Researcher: The target is bacterial UDP-N-acetylmuramoyl-L-alanyl-D-glutamate--2,6-diaminopimelate ligase.

Target sequence: MAGQLFTVVVDYAHTEDALVRLLTAAEALKVGRIITVFGCGGDRDRGKRPKMGAAAVRYSDVVILTSDNPRTEDPHAILDQVEGGVIEALQQRPHVQYRKIADRRQAIEEAVREACSTDMVLIAGKGHEDYQIVGTEKLHFDDREVARSAIQRLGIEI

Starting minibinder: RKRRSHNLIILRAKHDDGSWIFIEIDPNHVKAIMVDPDGNEFEIDADGEDFDEEEIEIVIEILKELKKENPAQAKLFDYLIEQLEELLQ

Folding the sequences together gives this model.
């Protein structure tokens, strides 16, 4: 028997076009589900927020909306604007599972814990960045470290 | 090679005999950890311009074996093998 195998992808995609390209490449490779973790940055173009939310729903089986770099904006306000696009797209694809989890570490941990064999977890927005900008401060946060730790904990808990 | 738009790809596989494999690939780093059923660990951790061709070839062979064991995911394994083969050029 083949055992349990899933994939986690950490990518820099932070625009609608980049996210769509990532998701369509993943669709070409996947067998199971696509589980997408993403968010939008603060103090940046707000017009992309609902578009990215809609794209995530259009191309994923599970969508987990979380924080990227909120900067000086209220993180929940950013999530609400992205969620507007998510909710609109869910009208067309109501079977897509959706969660809003502001804490990015928790969002990644839940995505990895949910993954089944042949699933692909896509963690978009930061790529190799090792910080999260909250206000004017860069706080250490690395998607890669969080994903590695979450995957290793699955081995221990089994 | 020069121009690779790349993301980090992490693959985790667990076999029925209790062995498991963790593989991590990005443009500058290849890491593989393999644990046999007795708990013995083998690790490859190659970064930067110090890619050891023999280590990369070992990871490619591991991926080929995983492909044989998981034929439904052959496209994924072919993609990963191609990424690693580009590092050898």
């Amino acid at each position: 028997m083949a055992g349990q195998l899933f994939t986690v992808v950490v990518d820099y995609a932070h625009t609608e076009d980049a996210l769509v390209r990532l998701l369509t490449a993943a669709e070409a490779l996947k067998v199971g589900r696509i589980i997408t973790v993403f968010g939008c940055g603060g103090d940046r173009d707000r017009g992309k927020r609902p578009k990215m939310g809609a794209a995530a729903v259009r191309y994923s089986d599970v969508v987990i909306l979380t924080s990227d770099n909120p900067r000086t904006e209220d993180p929940h306000a950013i999530l609400d604007q992205v969620e507007g696009g998510v909710i609109e797209a869910l009208q067309q694809r109501p079977h897509v599972q959706y969660r809003k989890i502001a804490d990015r570490r928790q969002a990644i941990e839940e995505a990895v814990r949910e993954a089944c064999s042949t699933d692909m977890v896509l963690i978009a927005g930061k790529g190799h960045e090792d910080y999260q900008i909250v206000g004017t401060e860069k706080l250490h946060f690395d998607d890669r470290e969080v994903a590695r730790s979450a995957i290793q904990r699955l081995g221990i808990e089994i | 090679r020069k121009r690779r738009s790349h993301n980090l790809i992490i693959l985790r596989a667990k076999h029925d005999d209790g062995s498991w494999i963790f593989i991590e690939i990005d443009p500058n780093h290849v890491k593989a950890i393999m644990v046999d059923p007795d708990g013995n660990e083998f690790e490859i951790d190659a970064d930067g311009e110090d890619f050891d061709e023999e280590e990369i070839e070992i990871v490619i062979e591991i991926l080929k074996e995983l492909k044989k064991e998981n034929p439904a995911q052959a496209k994924l394994f072919d993609y990963l093998i191609e990424q690693l083969e580009e590092l050898l050029q």

Modeller: All structures and binding effects here are computed predictions, not experimental measurements.

Researcher: Binder R3 sits in a loop, with no stable target contact. Were the binder to carry R3H, how would it fare against our reference, the starting design?

Modeller: Likely on par. Histidine finds no lasting partner either, which probably explains it. The reference stays, since only improvements are carried forward.

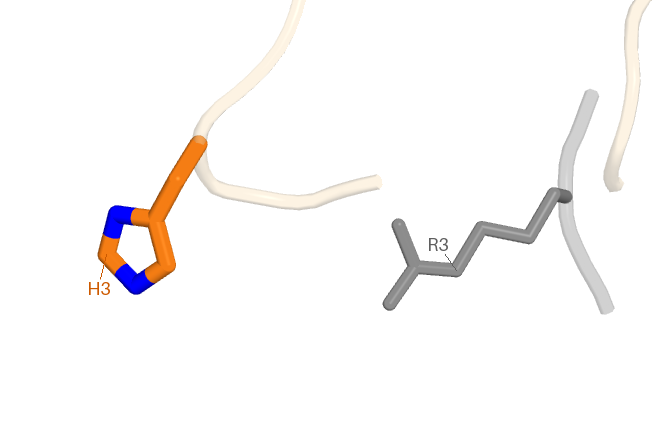
R3H, with the old binder overlaid on the new pose: old side chain gray, new orange, and target residues blue, though none is near enough to appear here. Dashes in these pictures mark polar contacts in a single prediction; the description keeps to bonds found in a majority of the models.

Researcher: In the binder's first strand, I10 pairs its backbone with target V8. Both it and second-strand F22 rest against target I151. Would I10E with F22V hurt binding?

Modeller: Yes, it's predicted to hurt badly. E10 keeps the pairing and lies against target V8, V10 and R144, while V22 only grazes target R148. Losing both nonpolar contacts with I151 is a plausible cause, though the two replacements can't be separated.

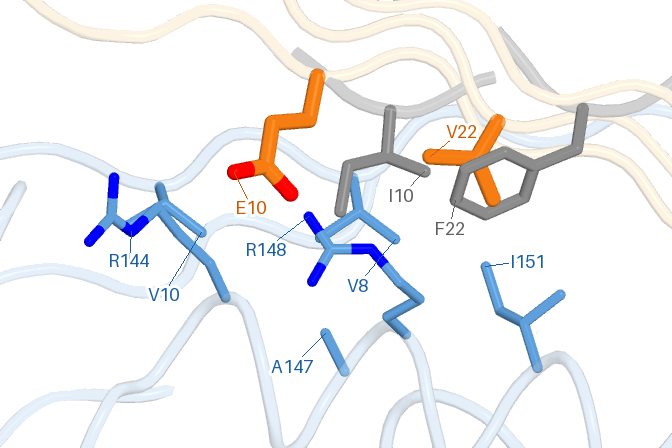
I10E and F22V, with target V8, V10, R144, R148 and I151.

Researcher: Binder E24, in the second strand, lies against target R148 and forms a salt bridge with it. Does E24L improve or worsen binding?

Modeller: It's expected to worsen it. Leucine makes no stable contact, and binder K31 now sits near the similarly positive R148. That arginine seems to need an acidic partner.

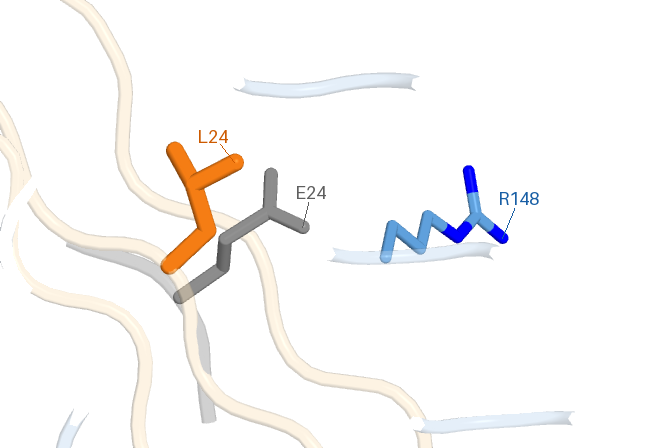
E24L, with target R148.

Researcher: First-strand L8 pairs its backbone with target V10 and touches both that valine and target R144. Where does L8M land relative to the reference?

Modeller: On par, in the prediction. Methionine loses the packing against V10 but keeps the backbone hydrogen bond and the R144 contact, which apparently suffice.

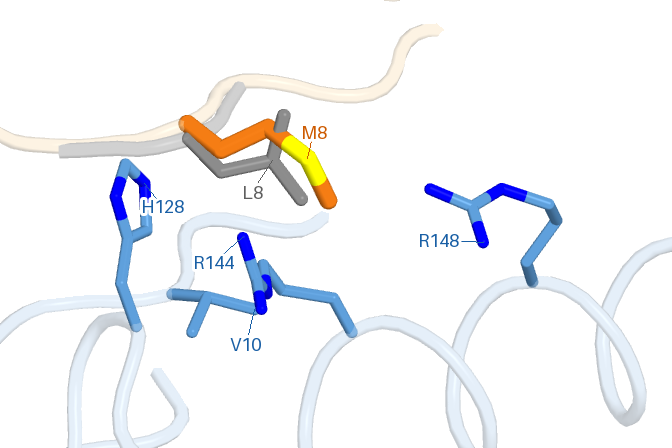
L8M, with target V10, H128, R144 and R148.

Researcher: On that same binder strand, I10 contacts target V8 and I151, and A13 touches target L5. How would a design carrying I10R and A13E fare?

Modeller: Likely far worse than the reference. The binder shifts, and R10 loses both the backbone bond to V8 and the I151 contact. E13 still meets L5. Each replacement brings a charge to a nonpolar contact, so either could be responsible.

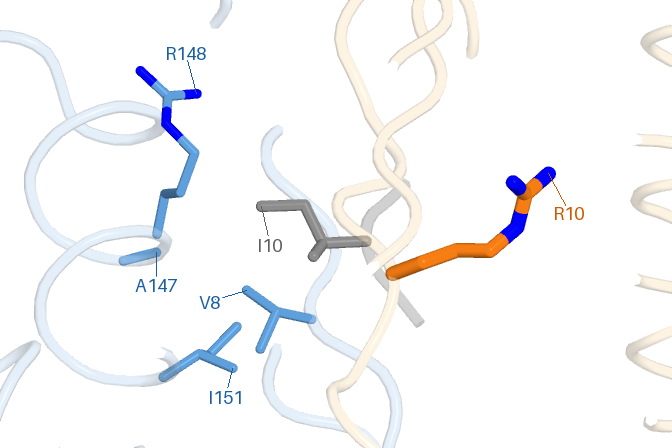
I10R, with target V8, A147, R148 and I151.

Researcher: In the binder's second helix, L76 brushes target T7 and L29, and F77 rests on target L5. Would L76I with F77R hurt?

Modeller: Yes, severely, by the prediction. No reliable bound arrangement emerges, so there are no new contacts to describe. Trading an aromatic ring for a charge beside L5 is the more obvious suspect, but isoleucine also suits helices less well than leucine.

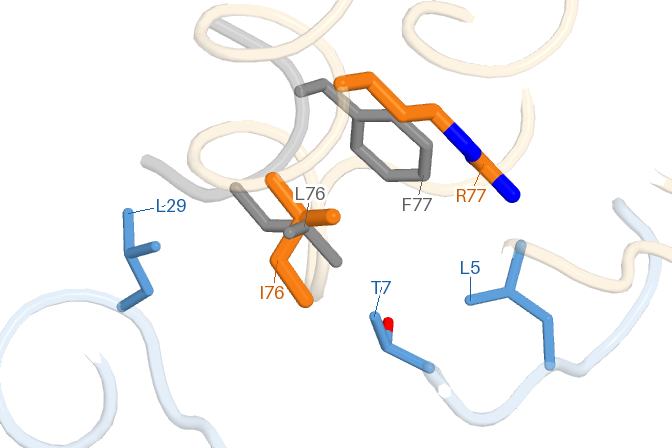
L76I and F77R, with target L5, T7 and L29.

Researcher: Back on the first strand, binder L8 touches target V10 and R144, and binder L11 touches target L5. Do L8Q and L11R together improve or worsen binding?

Modeller: They're predicted to worsen it greatly. Again the binder can't be placed with confidence. Making two leucines polar may strip the pairing strand of nonpolar support, though there are no contacts to confirm that.

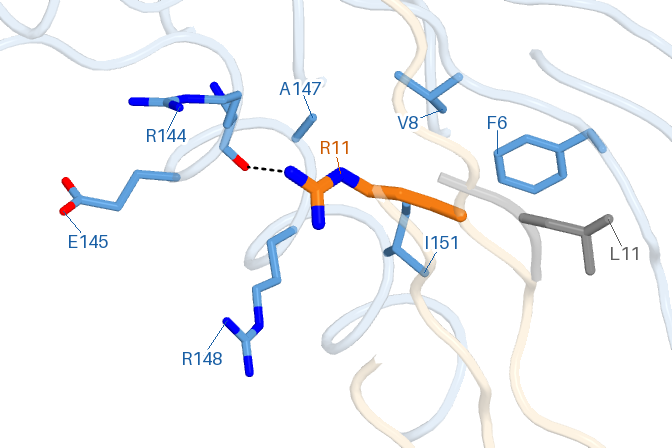
L11R, with target F6, V8, R144, R148 and I151.

Researcher: Binder I10 and R12 pair their backbones with target V8 and F6, respectively. Both touch target I151, and R12 also lies against F6. Where does I10L with R12V land?

Modeller: Above the reference in predicted binding, so this design becomes the reference. Both backbone bonds persist. L10 now rests against target V8 and R144, and V12 against F6 and I151. Binder K14 gains a hydrogen bond to the I151 backbone, and binder E24 a salt bridge to R144, although some packing on target L5 and R148 goes. Valine favors strands and plausibly suits this nonpolar patch better than arginine, but neither replacement appears alone.

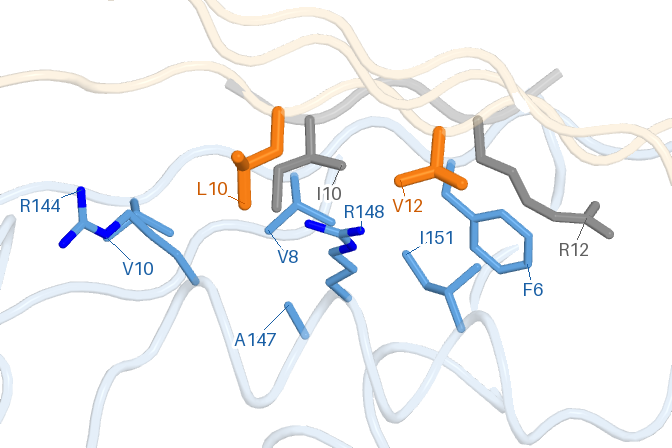
R12V and I10L, with target F6, V8, R144 and I151.

Researcher: Binder loop residue H6 skims target V10 and D11, and helix residue L76 now sits against target T7. How would H6Q with L76S fare?

Modeller: Likely much worse than the reference. Q6 only brushes target D11 and Y12. S76 hydrogen-bonds to the backbone of target L29, but both it and binder L11 lose their packing on T7. A small polar residue may be a poor substitute for leucine there, though H6Q could contribute.

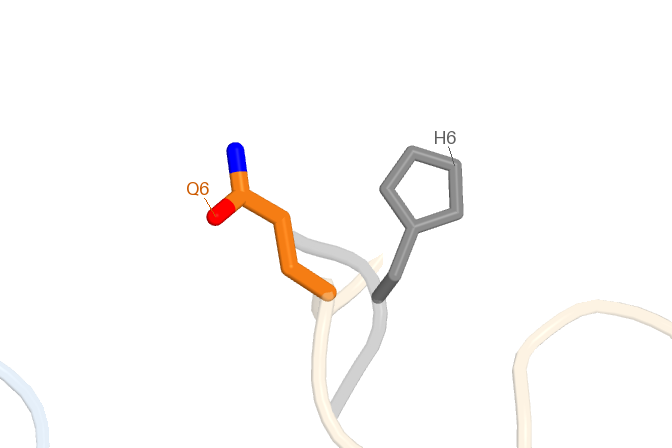
H6Q, with no target residue near enough to be drawn.

Researcher: Binder I33, in the third strand, just reaches target R148. Would I33V hurt?

Modeller: No, likely no real effect. Valine has no stable target contact, but there was probably little to lose.

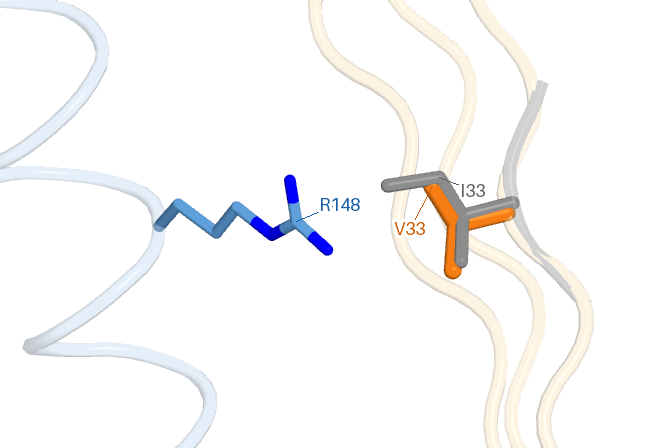
I33V, with target R148.

Researcher: Binder V12 nestles against target F6 and I151, and loop residue N70 touches target L5. Does V12D with N70A improve or worsen binding?

Modeller: It should worsen it sharply. D12 keeps its backbone bond and the I151 contact but stops packing against F6, and A70 loses L5. Arginine at 12 could cover F6, presumably with its long carbon stem, whereas aspartate is short and a poor strand former. The loss at 70 may matter too.

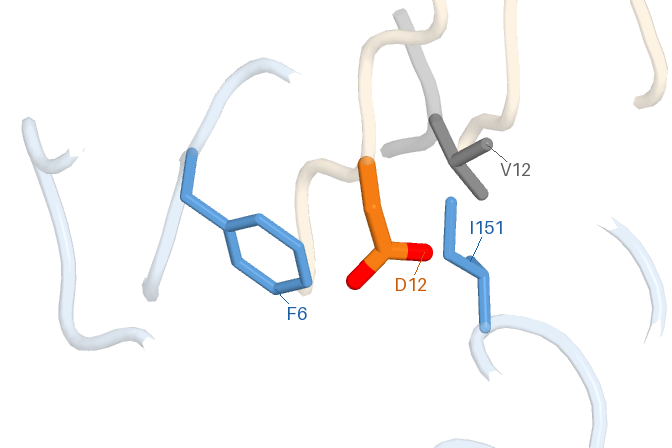
V12D, with target F6 and I151.

Researcher: Binder L11 now lies against target T7, and Y79, in the second helix, against target L29. Where does L11Y with Y79F land?

Modeller: Far below the reference, as modelled. F79 keeps the L29 contact, while Y11 only skims target L5, F6 and T7. That suggests the large ring fits poorly at 11, without clearing Y79F.

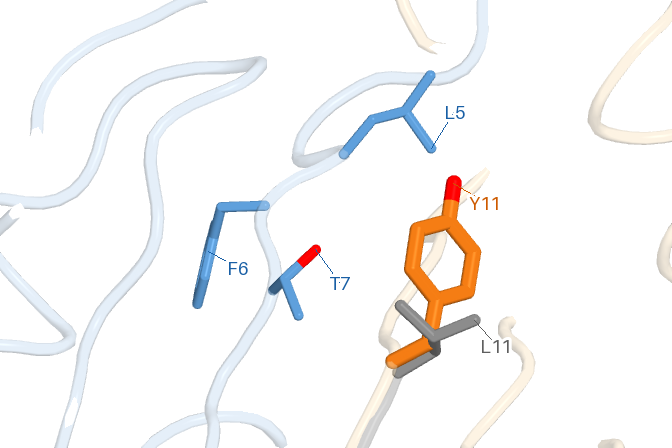
L11Y, with target L5, F6 and T7.

Researcher: A72, in a binder loop, lightly touches target V31. Were the binder to carry A72M, how would it fare?

Modeller: Likely level with the reference. Methionine settles against target V31 and T118, yet the added contact brings no evident gain, and the contacts don't explain why.

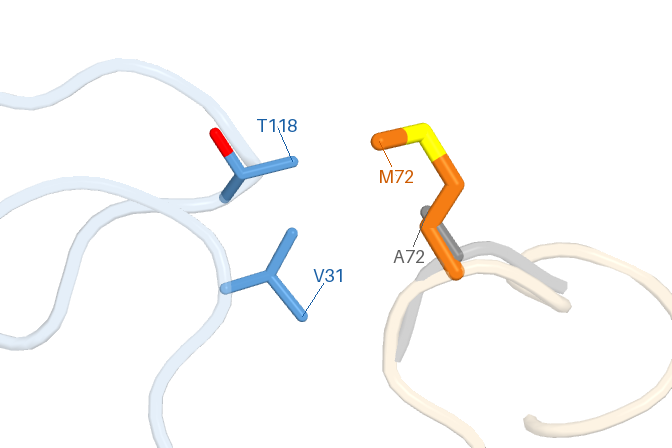
A72M, with target V31 and T118.

Researcher: Binder L10 touches target V8 and R144. Along the same strand, K14 touches target F6 and hydrogen-bonds to the backbones of target Q4 and I151. Would L10I with K14Q hurt?

Modeller: No, little change is expected. The new residues keep all those contacts. Leucine and isoleucine seem interchangeable at 10, which hints that R12V drove the earlier gain, although K14Q clouds the comparison.

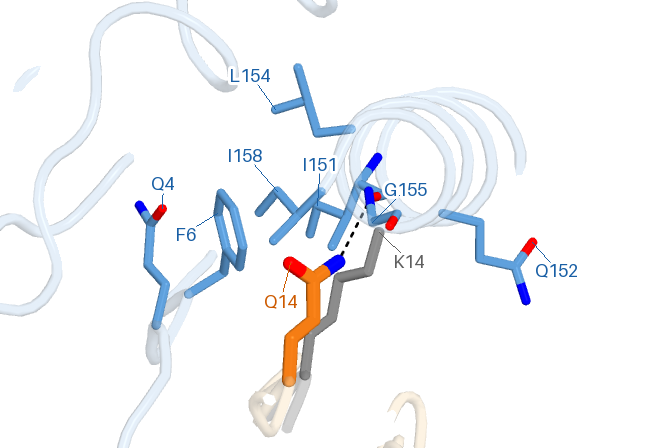
K14Q, with target Q4, F6, I151 and L154.

Researcher: Binder D26, in the second strand, touches and hydrogen-bonds to target H128. Loop residue Q73 contacts target L5 and T118 and bonds to the backbone of target S117. Does D26S with Q73S improve or worsen binding?

Modeller: Neither; the prediction looks neutral. Both serines make only glancing contacts, and the hydrogen bonds disappear. Such bonds may be worth little when water can take their place.

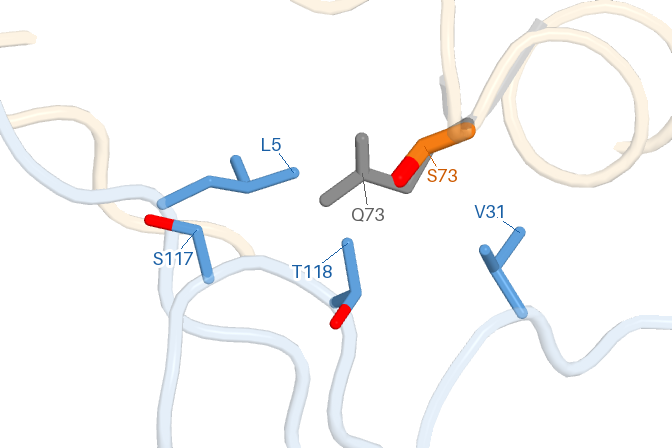
Q73S, with target L5, V31, S117 and T118.

Researcher: In the reference, the binder's second-strand F22 lies against target R148. Where does F22Y land?

Modeller: Far above it in predicted binding, making this the new reference. Y22 sits against target I151, I156 and I158. Binder L10 also gains contact with I151, and binder L11 with target L5, while the K14 bond to I151 and the E24 bridge to target R144 go. The gain probably comes from engaging that isoleucine cluster. Tyrosine adds only a hydroxyl, which shows no hydrogen bond to the target, so why the ring settles differently is unclear.

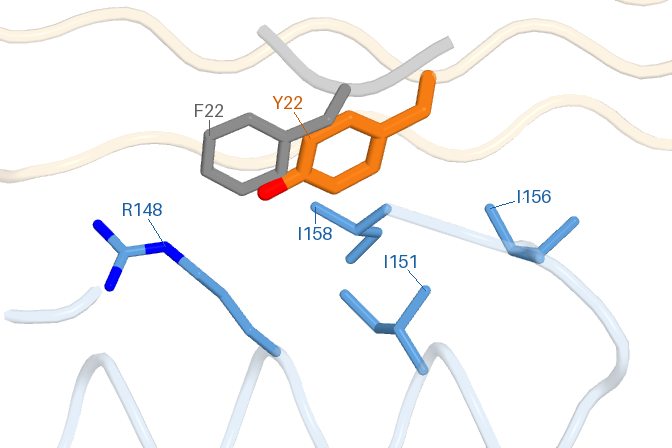
F22Y, with target R148, I151, I156 and I158.

Researcher: Binder A72 still just brushes target V31 from its loop. How would A72E fare?

Modeller: Likely on par with the reference. Glutamate only grazes target V31 and T118. With alanine, methionine and glutamate all comparable, this position seems peripheral.

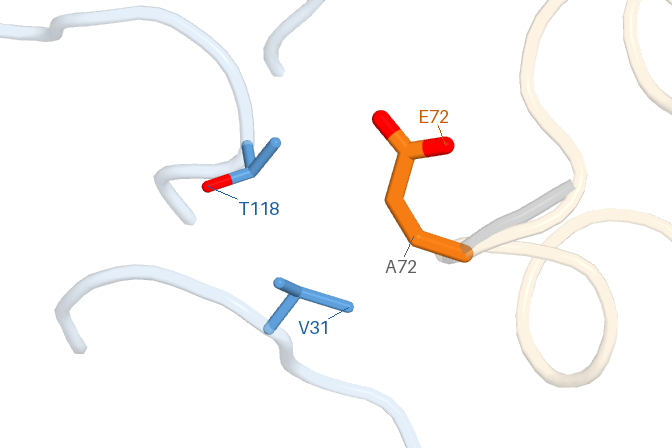
A72E, with target V31 and T118.

Researcher: Binder N7, in the loop before the first strand, rests against target V9 and D11. Would N7S hurt?

Modeller: No, it's predicted to make little difference. Serine loses V9 but stays against D11 and hydrogen-bonds to it, perhaps an even trade.

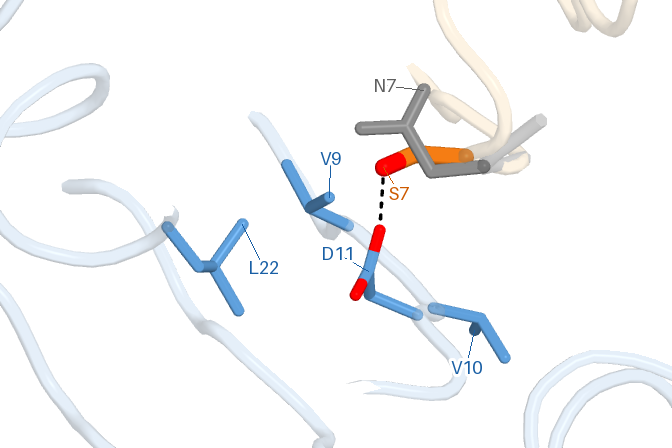
N7S, with target V9, V10, D11 and L22.

Researcher: Which design comes out best overall?

Modeller: The one carrying I10L, R12V and F22Y, which is predicted to bind far better than the start.

Its sequence: RKRRSHNLILLVAKHDDGSWIYIEIDPNHVKAIMVDPDGNEFEIDADGEDFDEEEIEIVIEILKELKKENPAQAKLFDYLIEQLEELLQ

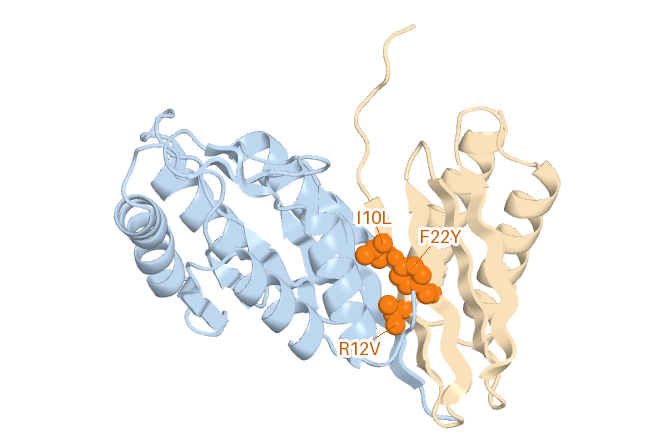
The whole final complex, with the target pale blue, the binder pale orange and the side chains that differ from the start as orange spheres.

Researcher: So what does this target want from a binder?

Modeller: The predictions favor a strand whose positions 8, 10, 12 and 14 pair their backbones with target V10, V8, F6 and Q4. Its side chains are mostly nonpolar and moderate in size: leucine or methionine at 8, leucine or isoleucine at 10, leucine at 11 and valine at 12. On the next strand, they favor tyrosine at 22 against target I151, I156 and I158, and glutamate at 24 opposite target R148, both supported by single replacements. The binder's helix appears to help through L76, F77 and Y79, which cover target T7, L5 and L29.

They disfavor leucine in place of the acid at 24. They also argue against new charges at binder positions 10 through 13 or 77, a large ring at 11 and serine at 76, though those warnings all come from paired replacements. The changes at binder positions 3, 7, 26, 33, 72 and 73 matter little. Predicted binding seems to depend most on keeping the strands paired and the nonpolar surface beside them well covered.